# A minibinder for the helical face of a DUF3572 family protein

The binder covers a mostly helical surface of its target, a DUF3572 family protein from Alphaproteobacteria. Isoleucine, leucine and alanine side chains form a nonpolar strip there, bordered by acidic residues, tyrosines and a lysine. The 63-residue minibinder lays helix 3 along the strip and rests helix 2 on a neighboring acidic edge.

Target sequence: MDKDRAEIISINCLSFIAADEKYLAGYLNLTGTDIYQLKKNTENPDEMPSILASVLDYLMQNETYLIEFSEVYEVDPTDIQKARRLFPGADLF

Starting binder sequence: QAEEELERKFAEFLRSNDGRDPAPNKAYMRYLIRALSGGSRDEIRFFRRFALLLLDFQLEARQ

The two are predicted to dock like this:
Amino acid sequence: MDKDRAEIISINCLSFIAADEKYLAGYLNLTGTDIYQLKKNTENPDEMPSILASVLDYLMQNETYLIEFSEVYEVDPTDIQKARRLFPGADLF
Amino acid sequence: QAEEELERKFAEFLRSNDGRDPAPNKAYMRYLIRALSGGSRDEIRFFRRFALLLLDFQLEARQ
């Protein structure tokens, strides 16, 4: 998978959860962080890849959210799984 | 310039949501994705900054 496409998909996932209070609250609770810290880490290029990995993981753990994201952003769910492989904590081949 | 265009599109996003749709503002996001597809690095820069504006919006809304 193209690295730039993987980055676009994951950034759009971040926007997807940030645009709805319920999605955002669930993400913050799951990861044990707050919105101020999330913003700081998103602004930090060294932390951003880990943030994007955790956002993809959040969506992939919730089939309903994953399907909704795929419909809105017109992304194949299998491409979301492929994108995850290019971020920290995945087996990059 | 590019920053002014970003702020304008973000303001349009907020107006299109108007708090009546609890899901992500589907129609406007689909419009942005279609309008910006094809420019990989410029597209990444735009959507990264858009996401940061969303986080700022959510931070302020919690106050």
């Amino acid at each position: 998978m193209d690295k730039d496409r993987a980055e676009i998909i994951s950034i759009n996932c971040l926007s997807f959860i940030a645009a709805d209070e319920k999605y955002l609250a669930g993400y913050l609770n799951l990861t044990g962080t707050d919105i101020y810290q999330l913003k700081k880490n998103t602004e930090n290029p060294d932390e951003m890849p880990s943030i994007l990995a955790s956002v993809l993981d959040y969506l992939m753990q919730n089939e309903t959210y994953l399907i909704e994201f795929s419909e809105v952003y017109e992304v194949d769910p299998t491409d979301i799984q492929k994108a995850r492989r290019l971020f920290p904590g995945a087996d990059l081949f | 310039q590019a920053e002014e265009e970003l702020e304008r599109k973000f303001a349009e996003f907020l107006r299109s949501n108007d708090g009546r749709d609890p899901a992500p503002n589907k129609a406007y996001m689909r419009y942005l994705i279609r309008a910006l597809s094809g420019g990989s690095r410029d597209e990444i820069r735009f959507f990264r900054r858009f996401a940061l504006l969303l986080l700022d919006f959510q931070l302020e809304a919690r106050q």

Every structure here is computed, and every verdict on binding comes from a prediction rather than a measurement. Each step makes replacements in the working design, the best binder so far, and is compared with it.

## Helix 3 and the nonpolar strip

Step 1 is Phe47Val, at a ring that only grazes target Ile11, Asn12 and Ser15. By the model, binding is about as likely as before, and the starting design stays. Valine packs against target Ile11, suggesting that a small nonpolar group can stand in for this loosely engaged ring.

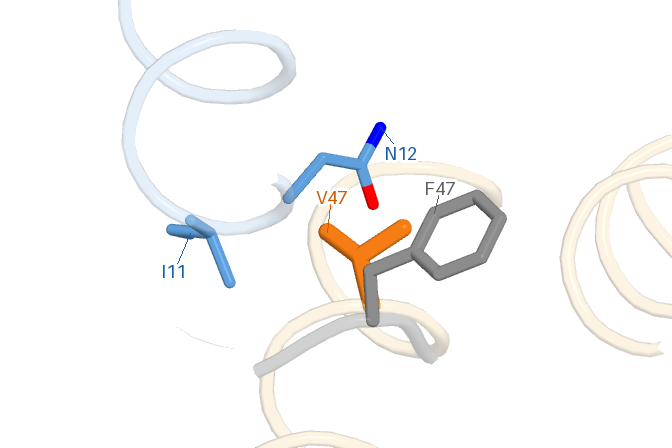
Phe47Val beside target Ile11 and Asn12, with the old side chain gray, the new one orange and target residues blue. The close-ups each come from a single predicted structure, whose polar contacts are dashed; the text goes by what most predictions agree on, which may be fewer bonds.

In step 2, Leu59Ile changes a leucine that rests on target Ile35. The predicted chance of binding holds level, and leucine remains. Isoleucine reaches target Tyr36 as well as Ile35, while binder Leu55 loses target Thr42, perhaps an even trade.

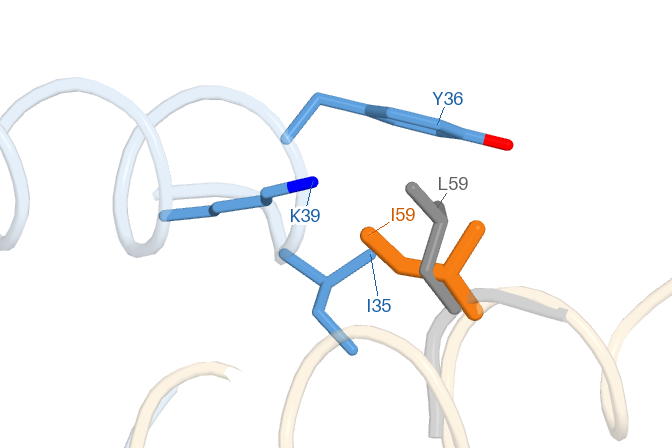
Leu59Ile with target Ile35, Tyr36 and Lys39.

Step 3 combines Arg41Tyr + Glu43Ile + Arg48Phe + Leu59Phe. Binder Glu43 packs against target Ile8, and Leu59 against target Ile35. The arginines make only glancing contact, Arg41 with target Asp4 and Glu7, and Arg48 with target Ile11, Thr42 and Met48. The model finds this variant far less likely to bind, and it is dropped. It cannot be placed reliably on the target. Trading charged side chains for bulky, largely nonpolar ones may suit the polar border poorly, but no single replacement can be blamed.

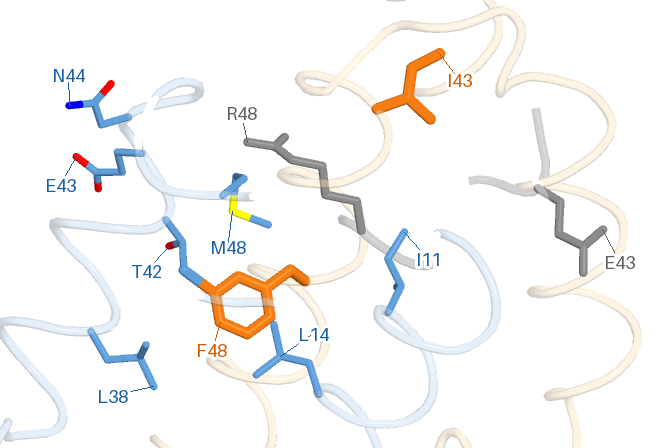
Arg48Phe and Glu43Ile, with target residues including Ile11, Leu14, Thr42 and Met48.

Arg62Gln, step 4, removes an arginine that forms a salt bridge with target Glu21 and leans on Ile35. Modelled binding is neither more nor less likely, so Arg62 stays. Glutamine keeps the Ile35 contact without the charge pair, which suggests that this salt bridge contributes little.

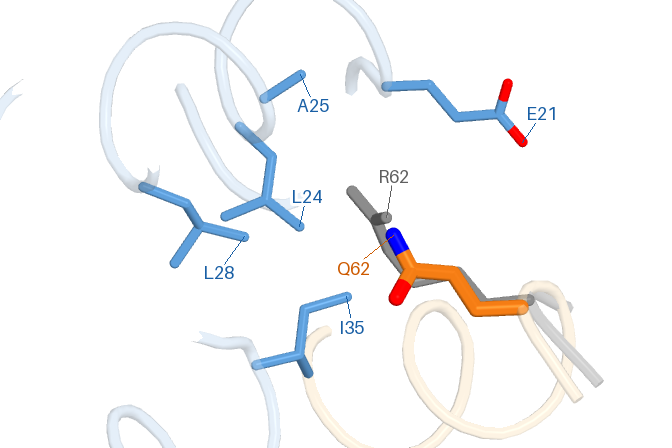
Arg62Gln near target Glu21, Leu24 and Ile35.

Step 5 is Phe13Trp + Arg48His. Phe13, on binder helix 1, brushes target Ala19, and Arg48 lightly meets target Ile11, Thr42 and Met48. The prediction hardly moves, and neither replacement is kept. Tryptophan finds no lasting contact, while histidine hydrogen-bonds to the backbone of target Thr42. Neither original side chain appears essential.

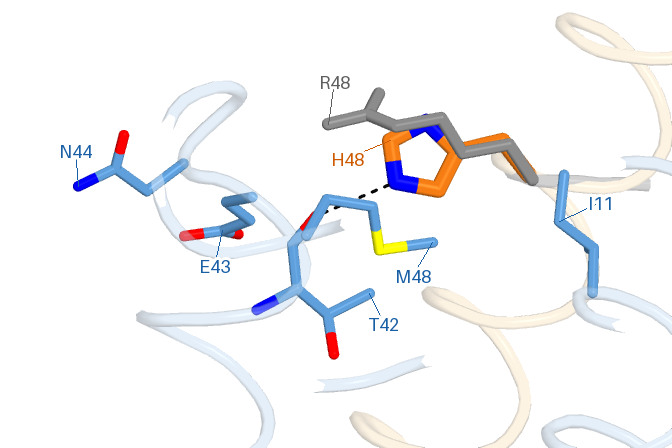
Arg48His among target Ile11, Thr42 and Met48.

Step 6 enlarges two side chains with Ala51Ile + Gln58Trp. Ala51 sits against target Leu14, while Gln58 hydrogen-bonds to the backbone of target Ala18 and touches Leu24. The pair is less likely to bind, by the model, and is set aside. Isoleucine adds target Ile11 and Ser15, and tryptophan keeps glutamine's contacts while adding target Asp20 and Glu21. However, binder Met29, Arg30 and Ile44 lose their packing with target Tyr73, Glu74 and Asp4, respectively. Extra bulk at either position may ease other parts of the binder off the surface.

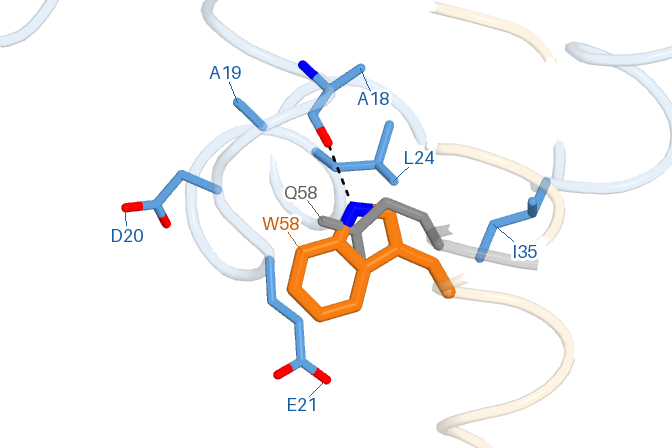
Gln58Trp with target Ala18, Asp20, Glu21 and Leu24.

Step 7 applies Met29Phe + Phe47Val + Arg48Tyr + Leu59Phe. Met29 lies on target Tyr73 and Leu59 on target Ile35, while Phe47 and Arg48 skim the area around target Ile11. Binding becomes far less likely in the model, and the set is discarded, with no dependable bound structure to inspect. Phe47Val is tolerated alone, so suspicion falls on the new rings. Steps 3 and 7 share an aromatic residue at binder position 48 and phenylalanine at 59, though neither is tested separately.

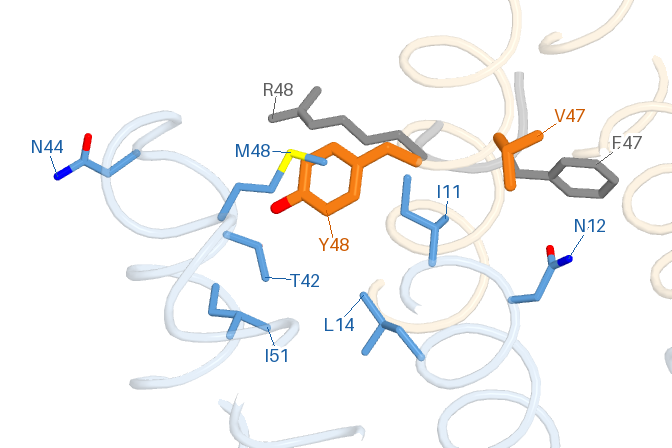
Arg48Tyr and Phe47Val near target Ile11, Asn12, Leu14 and Met48.

Step 8, Glu43Lys + Leu55Ser, alters the binder glutamate beside target Ile8 and a leucine nestled among target Ala18, Leu38 and Thr42. The computed likelihood of binding falls sharply, so the starting design stands. No trustworthy arrangement of the complex emerges. Serine would leave a nonpolar hollow unfilled, a plausible cause, although the charge reversal could also contribute.

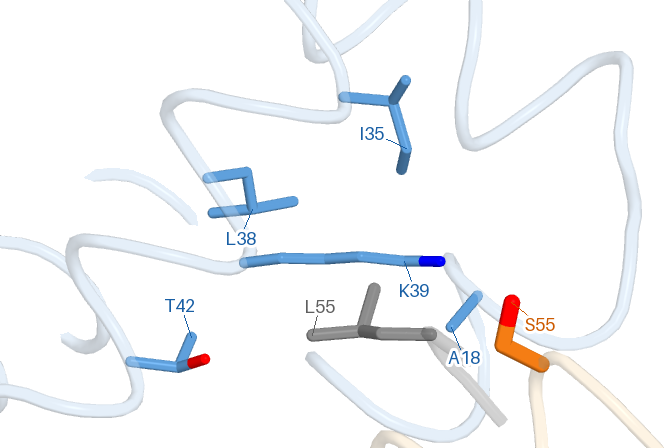
Leu55Ser facing target Ala18, Leu38 and Thr42.

Step 9 makes the same kind of replacement a helical turn away, Leu52Ser, where leucine touches the target's Thr42 and Glu43. This variant is about as likely to bind, by the model, and is not adopted. Serine hydrogen-bonds to target Lys39 through both backbone and side chain. Polar bonds seem able to substitute for packing at this edge of the strip.

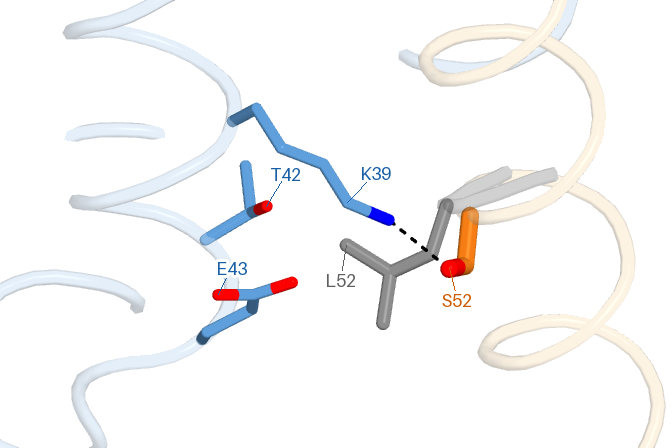
Leu52Ser beside target Lys39, Thr42 and Glu43.

Step 10 is Ser40Pro + Phe50Ile. Ser40 meets target Asp4 near the start of helix 3, and Phe50 just reaches target Ser15. The model rates the pair more likely to bind, and it becomes the working design. Both new residues touch the target much as the old ones do, so the contacts do not explain the gain. An effect on the binder's own fold is possible, since proline often suits a helix's first turn.

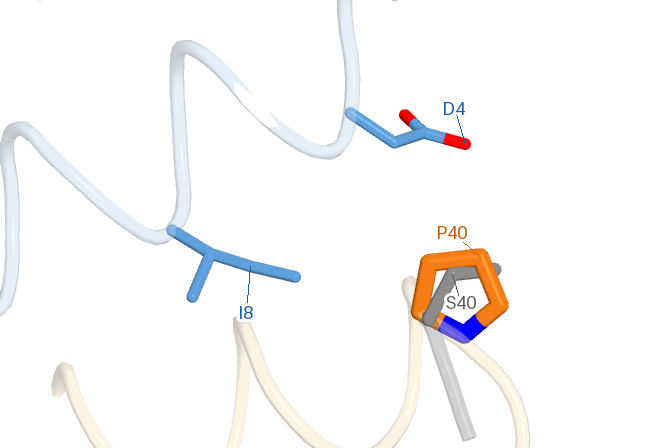
Ser40Pro with target Asp4 and Ile8.

## Helix 2 and the acidic borders

Step 11 keeps the positive charges with Arg30Lys + Arg48Lys. In the working design, Arg30 hydrogen-bonds to the backbones of target Glu71 and Val72 and pairs with Glu74, while Arg48 rests on target Met48. Predicted binding is essentially unchanged, and both arginines stay. Lys30 only grazes its predecessor's partners, but Lys48 forms a salt bridge with target Glu7 and packs against Ile11 and Met48. A gain at one site may mask a loss at the other.

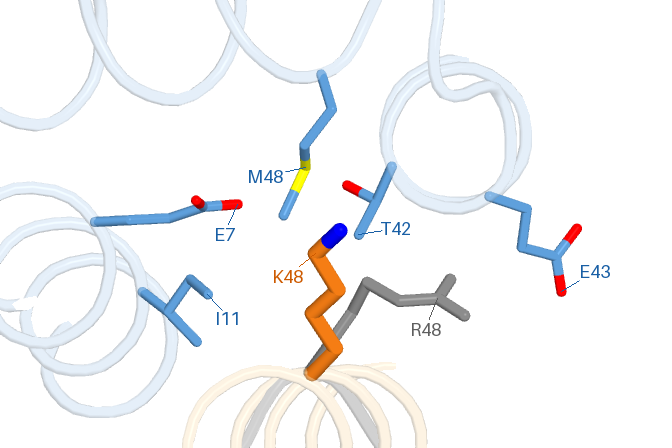
Arg48Lys near target Glu7, Ile11 and Met48.

In step 12, Asn25Met replaces a helix 2 residue that hydrogen-bonds to the backbone of target Ala19. Binding is more likely, by the model, and Met25 is carried forward. Methionine packs against Ala19, and binder Leu55 regains target Thr42. Covering the alanine's methyl group may be worth more than a hydrogen bond that water could equally supply.

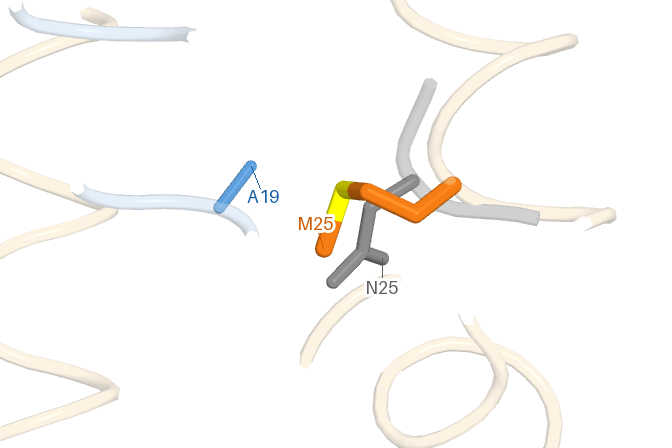
Asn25Met beside target Ala19.

Step 13, Pro40Ser, restores the original residue where proline contacts target Asp4. The model sees little difference in the chance of binding, and Pro40 stays. Serine only brushes target Ile8. Proline therefore looks dispensable here, hinting that Phe50Ile matters more in step 10, although the binder has since acquired Met25.

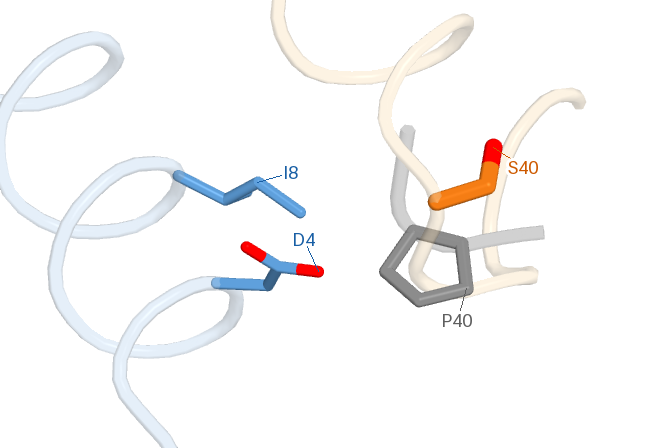
Pro40Ser with target Asp4 and Ile8.

Step 14 is Ile33Asn, at an isoleucine lying against target Tyr73. The variant is predicted to be more likely to bind and takes over as the working design. Asparagine preserves the packing and adds a hydrogen bond to the Tyr73 backbone, while binder Met29 gains target Ser15 and Ala19. A short amide probably suits this spot because it can satisfy a backbone group that isoleucine cannot.

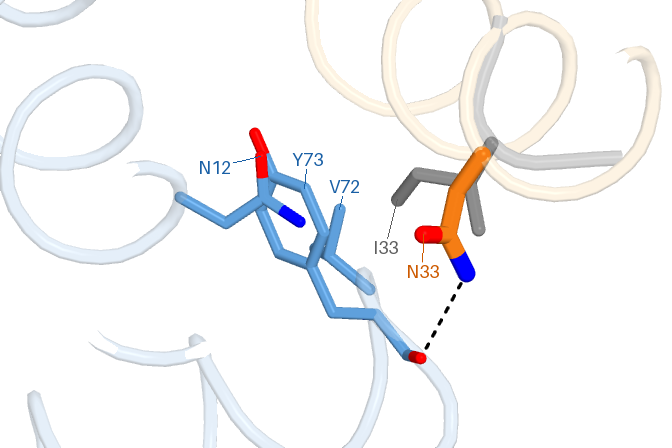
Ile33Asn near target Asn12, Val72 and Tyr73.

## The middle and C-terminal end of helix 3

Step 15 tests Phe47His, where phenylalanine now packs against target Ile8 and Asn12. The modelled likelihood of binding stays about level, and Phe47 is retained. Histidine gives up Ile8 but hydrogen-bonds to Asn12. Together with the valine in step 1, this suggests a position that accepts varied chemistry.

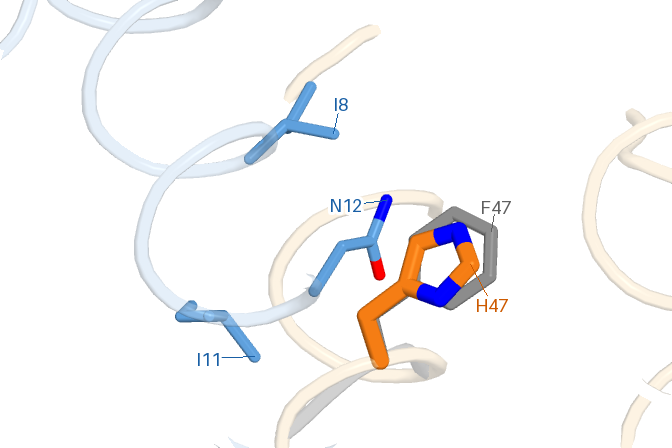
Phe47His among target Ile8, Ile11 and Asn12.

Step 16 is Leu55Phe + Asp56Ala. Leu55 occupies the space between target Ala18, Leu38 and Thr42, and Asp56 forms a salt bridge with target Lys39. By the model, the result is far less likely to bind, and it is rejected. The binder shifts on the target: Phe55 meets target Leu14, Ser15 and Thr42, Ala56 has no stable partner, and helix 2 loses contacts with target Ala19 and Glu68. An oversized ring, the missing charge pair or both could be responsible.

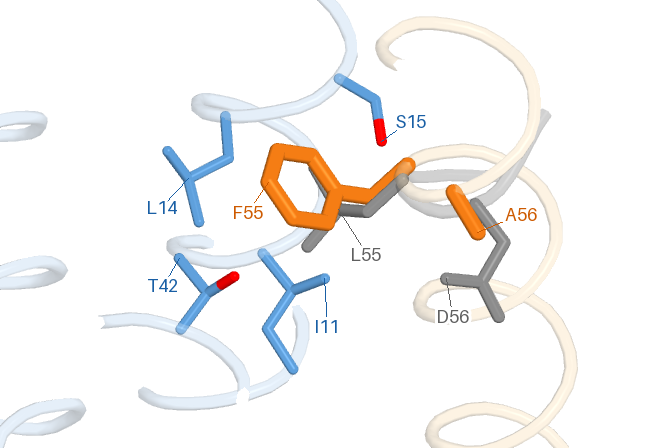
Leu55Phe + Asp56Ala with target Ile11, Leu14, Ser15 and Thr42, the old binder overlaid on the new pose.

Step 17 pairs Phe57Trp + Leu59Ile. Phe57 has no consistent contact with the target, and Leu59 touches target Ile35. The model judges binding more likely, and both replacements join the working design. Tryptophan reaches target Ala19, while isoleucine spans target Ile35, Tyr36 and Lys39. Since Leu59Ile alone is neutral in step 2, added cover over Ala19 is an appealing explanation, but the surrounding design differs and both may contribute.

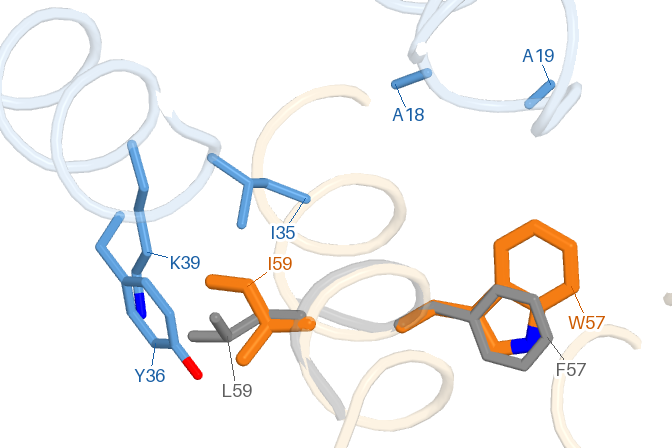
Leu59Ile and Phe57Trp with target Ala19, Ile35, Tyr36 and Lys39.

## Around target Tyr73 and the polar rim

Step 18 makes Asn17Pro + Met29Leu + Leu52Ser + Arg62Ala. Asn17 lies in a binder loop without a regular target partner, and Met29 touches target Ser15, Ala19 and Tyr73. Leu52 meets target Thr42 and Glu43, while Arg62 pairs with target Glu21 and leans on Ile35. The combination is more likely to bind, by the model, and all four are kept.

Pro17 still makes no lasting contact, Leu29 keeps only target Tyr73, Ser52 again hydrogen-bonds to target Lys39, and Ala62 scarcely reaches target Ile35. Binder Ala51 also gains a backbone hydrogen bond to target Ser15. A stiffer loop or better seating of the helices might explain the gain, but the credit cannot be divided.

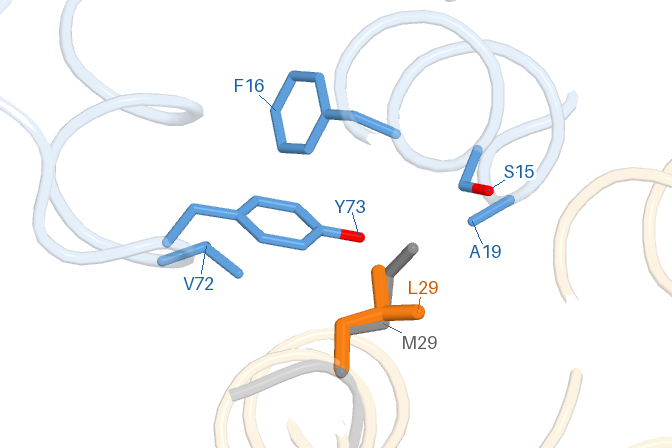
Met29Leu near target Ser15, Ala19 and Tyr73.

Step 19 is Met25Leu + Asn33Tyr. Met25 covers target Ala19, and Asn33 both packs against target Tyr73 and bonds to its backbone. The prediction makes this pair less likely to bind, so it is not kept. Leucine still covers Ala19. Tyrosine spreads across target Ile8, Asn12, Tyr73 and Val75 but lacks the backbone bond, while binder Leu29 loses Tyr73 and binder Arg30 loses its bond to target Glu71. The large ring may displace helix 2, though an effect of Leu25 cannot be excluded.

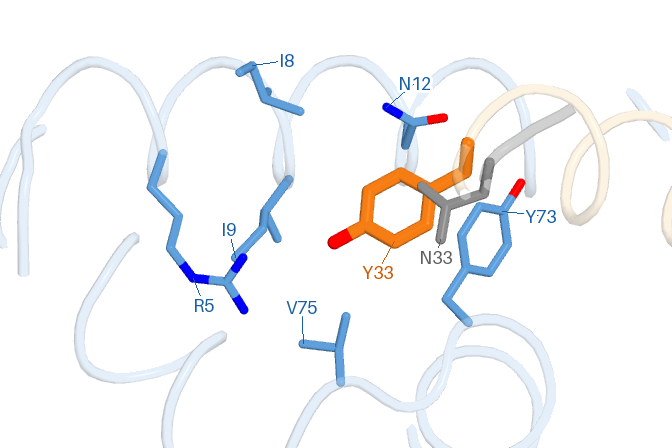
Asn33Tyr among target Ile8, Asn12, Tyr73 and Val75.

## The whole interface

The best design overall is the one from step 18, which the model places confidently and finds far more likely to bind than the start. It carries Asn17Pro + Asn25Met + Met29Leu + Ile33Asn + Ser40Pro + Phe50Ile + Leu52Ser + Phe57Trp + Leu59Ile + Arg62Ala.

Final binder sequence: QAEEELERKFAEFLRSPDGRDPAPMKAYLRYLNRALSGGPRDEIRFFRRIASLLLDWQIEAAQ

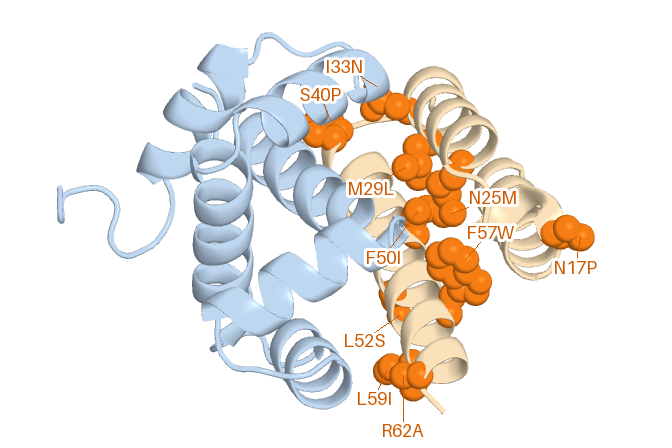
The final complex, with the target pale blue, the binder pale orange and side chains that differ from the start as orange spheres.

The predictions favor a helix 3 with modestly sized aliphatic side chains along the nonpolar strip. Binder Ile44 lies on target Ile8, Ala51 on Leu14, Leu54 on Ala18 and Ala19, Leu55 among Ala18, Leu38 and Thr42, and leucine or isoleucine at 59 on Ile35. They also favor nonpolar cover over target Ala19, supplied by binder Met25 and probably helped by Trp57.

Around that core, the favored design uses polar groups. Binder Asn33, Arg30 and Gln58 bond to the target backbone, Ser52 and Asp56 engage target Lys39, and Lys26, Arg34 and Arg48 pair with target Glu68, Glu74 and Glu7. Of these, only Asn33 shows a predicted benefit in isolation. Binder positions 40, 47, 52 and 62 tolerate the alternatives tried.

The predictions disfavor combinations that disturb binder Leu55, or that bring large aromatic rings to positions 29, 33, 48, 58 or 59, although each such warning comes from replacements made together. Extra local contact can come at the expense of contacts elsewhere, and the model prefers side chains that let both helices stay seated at once.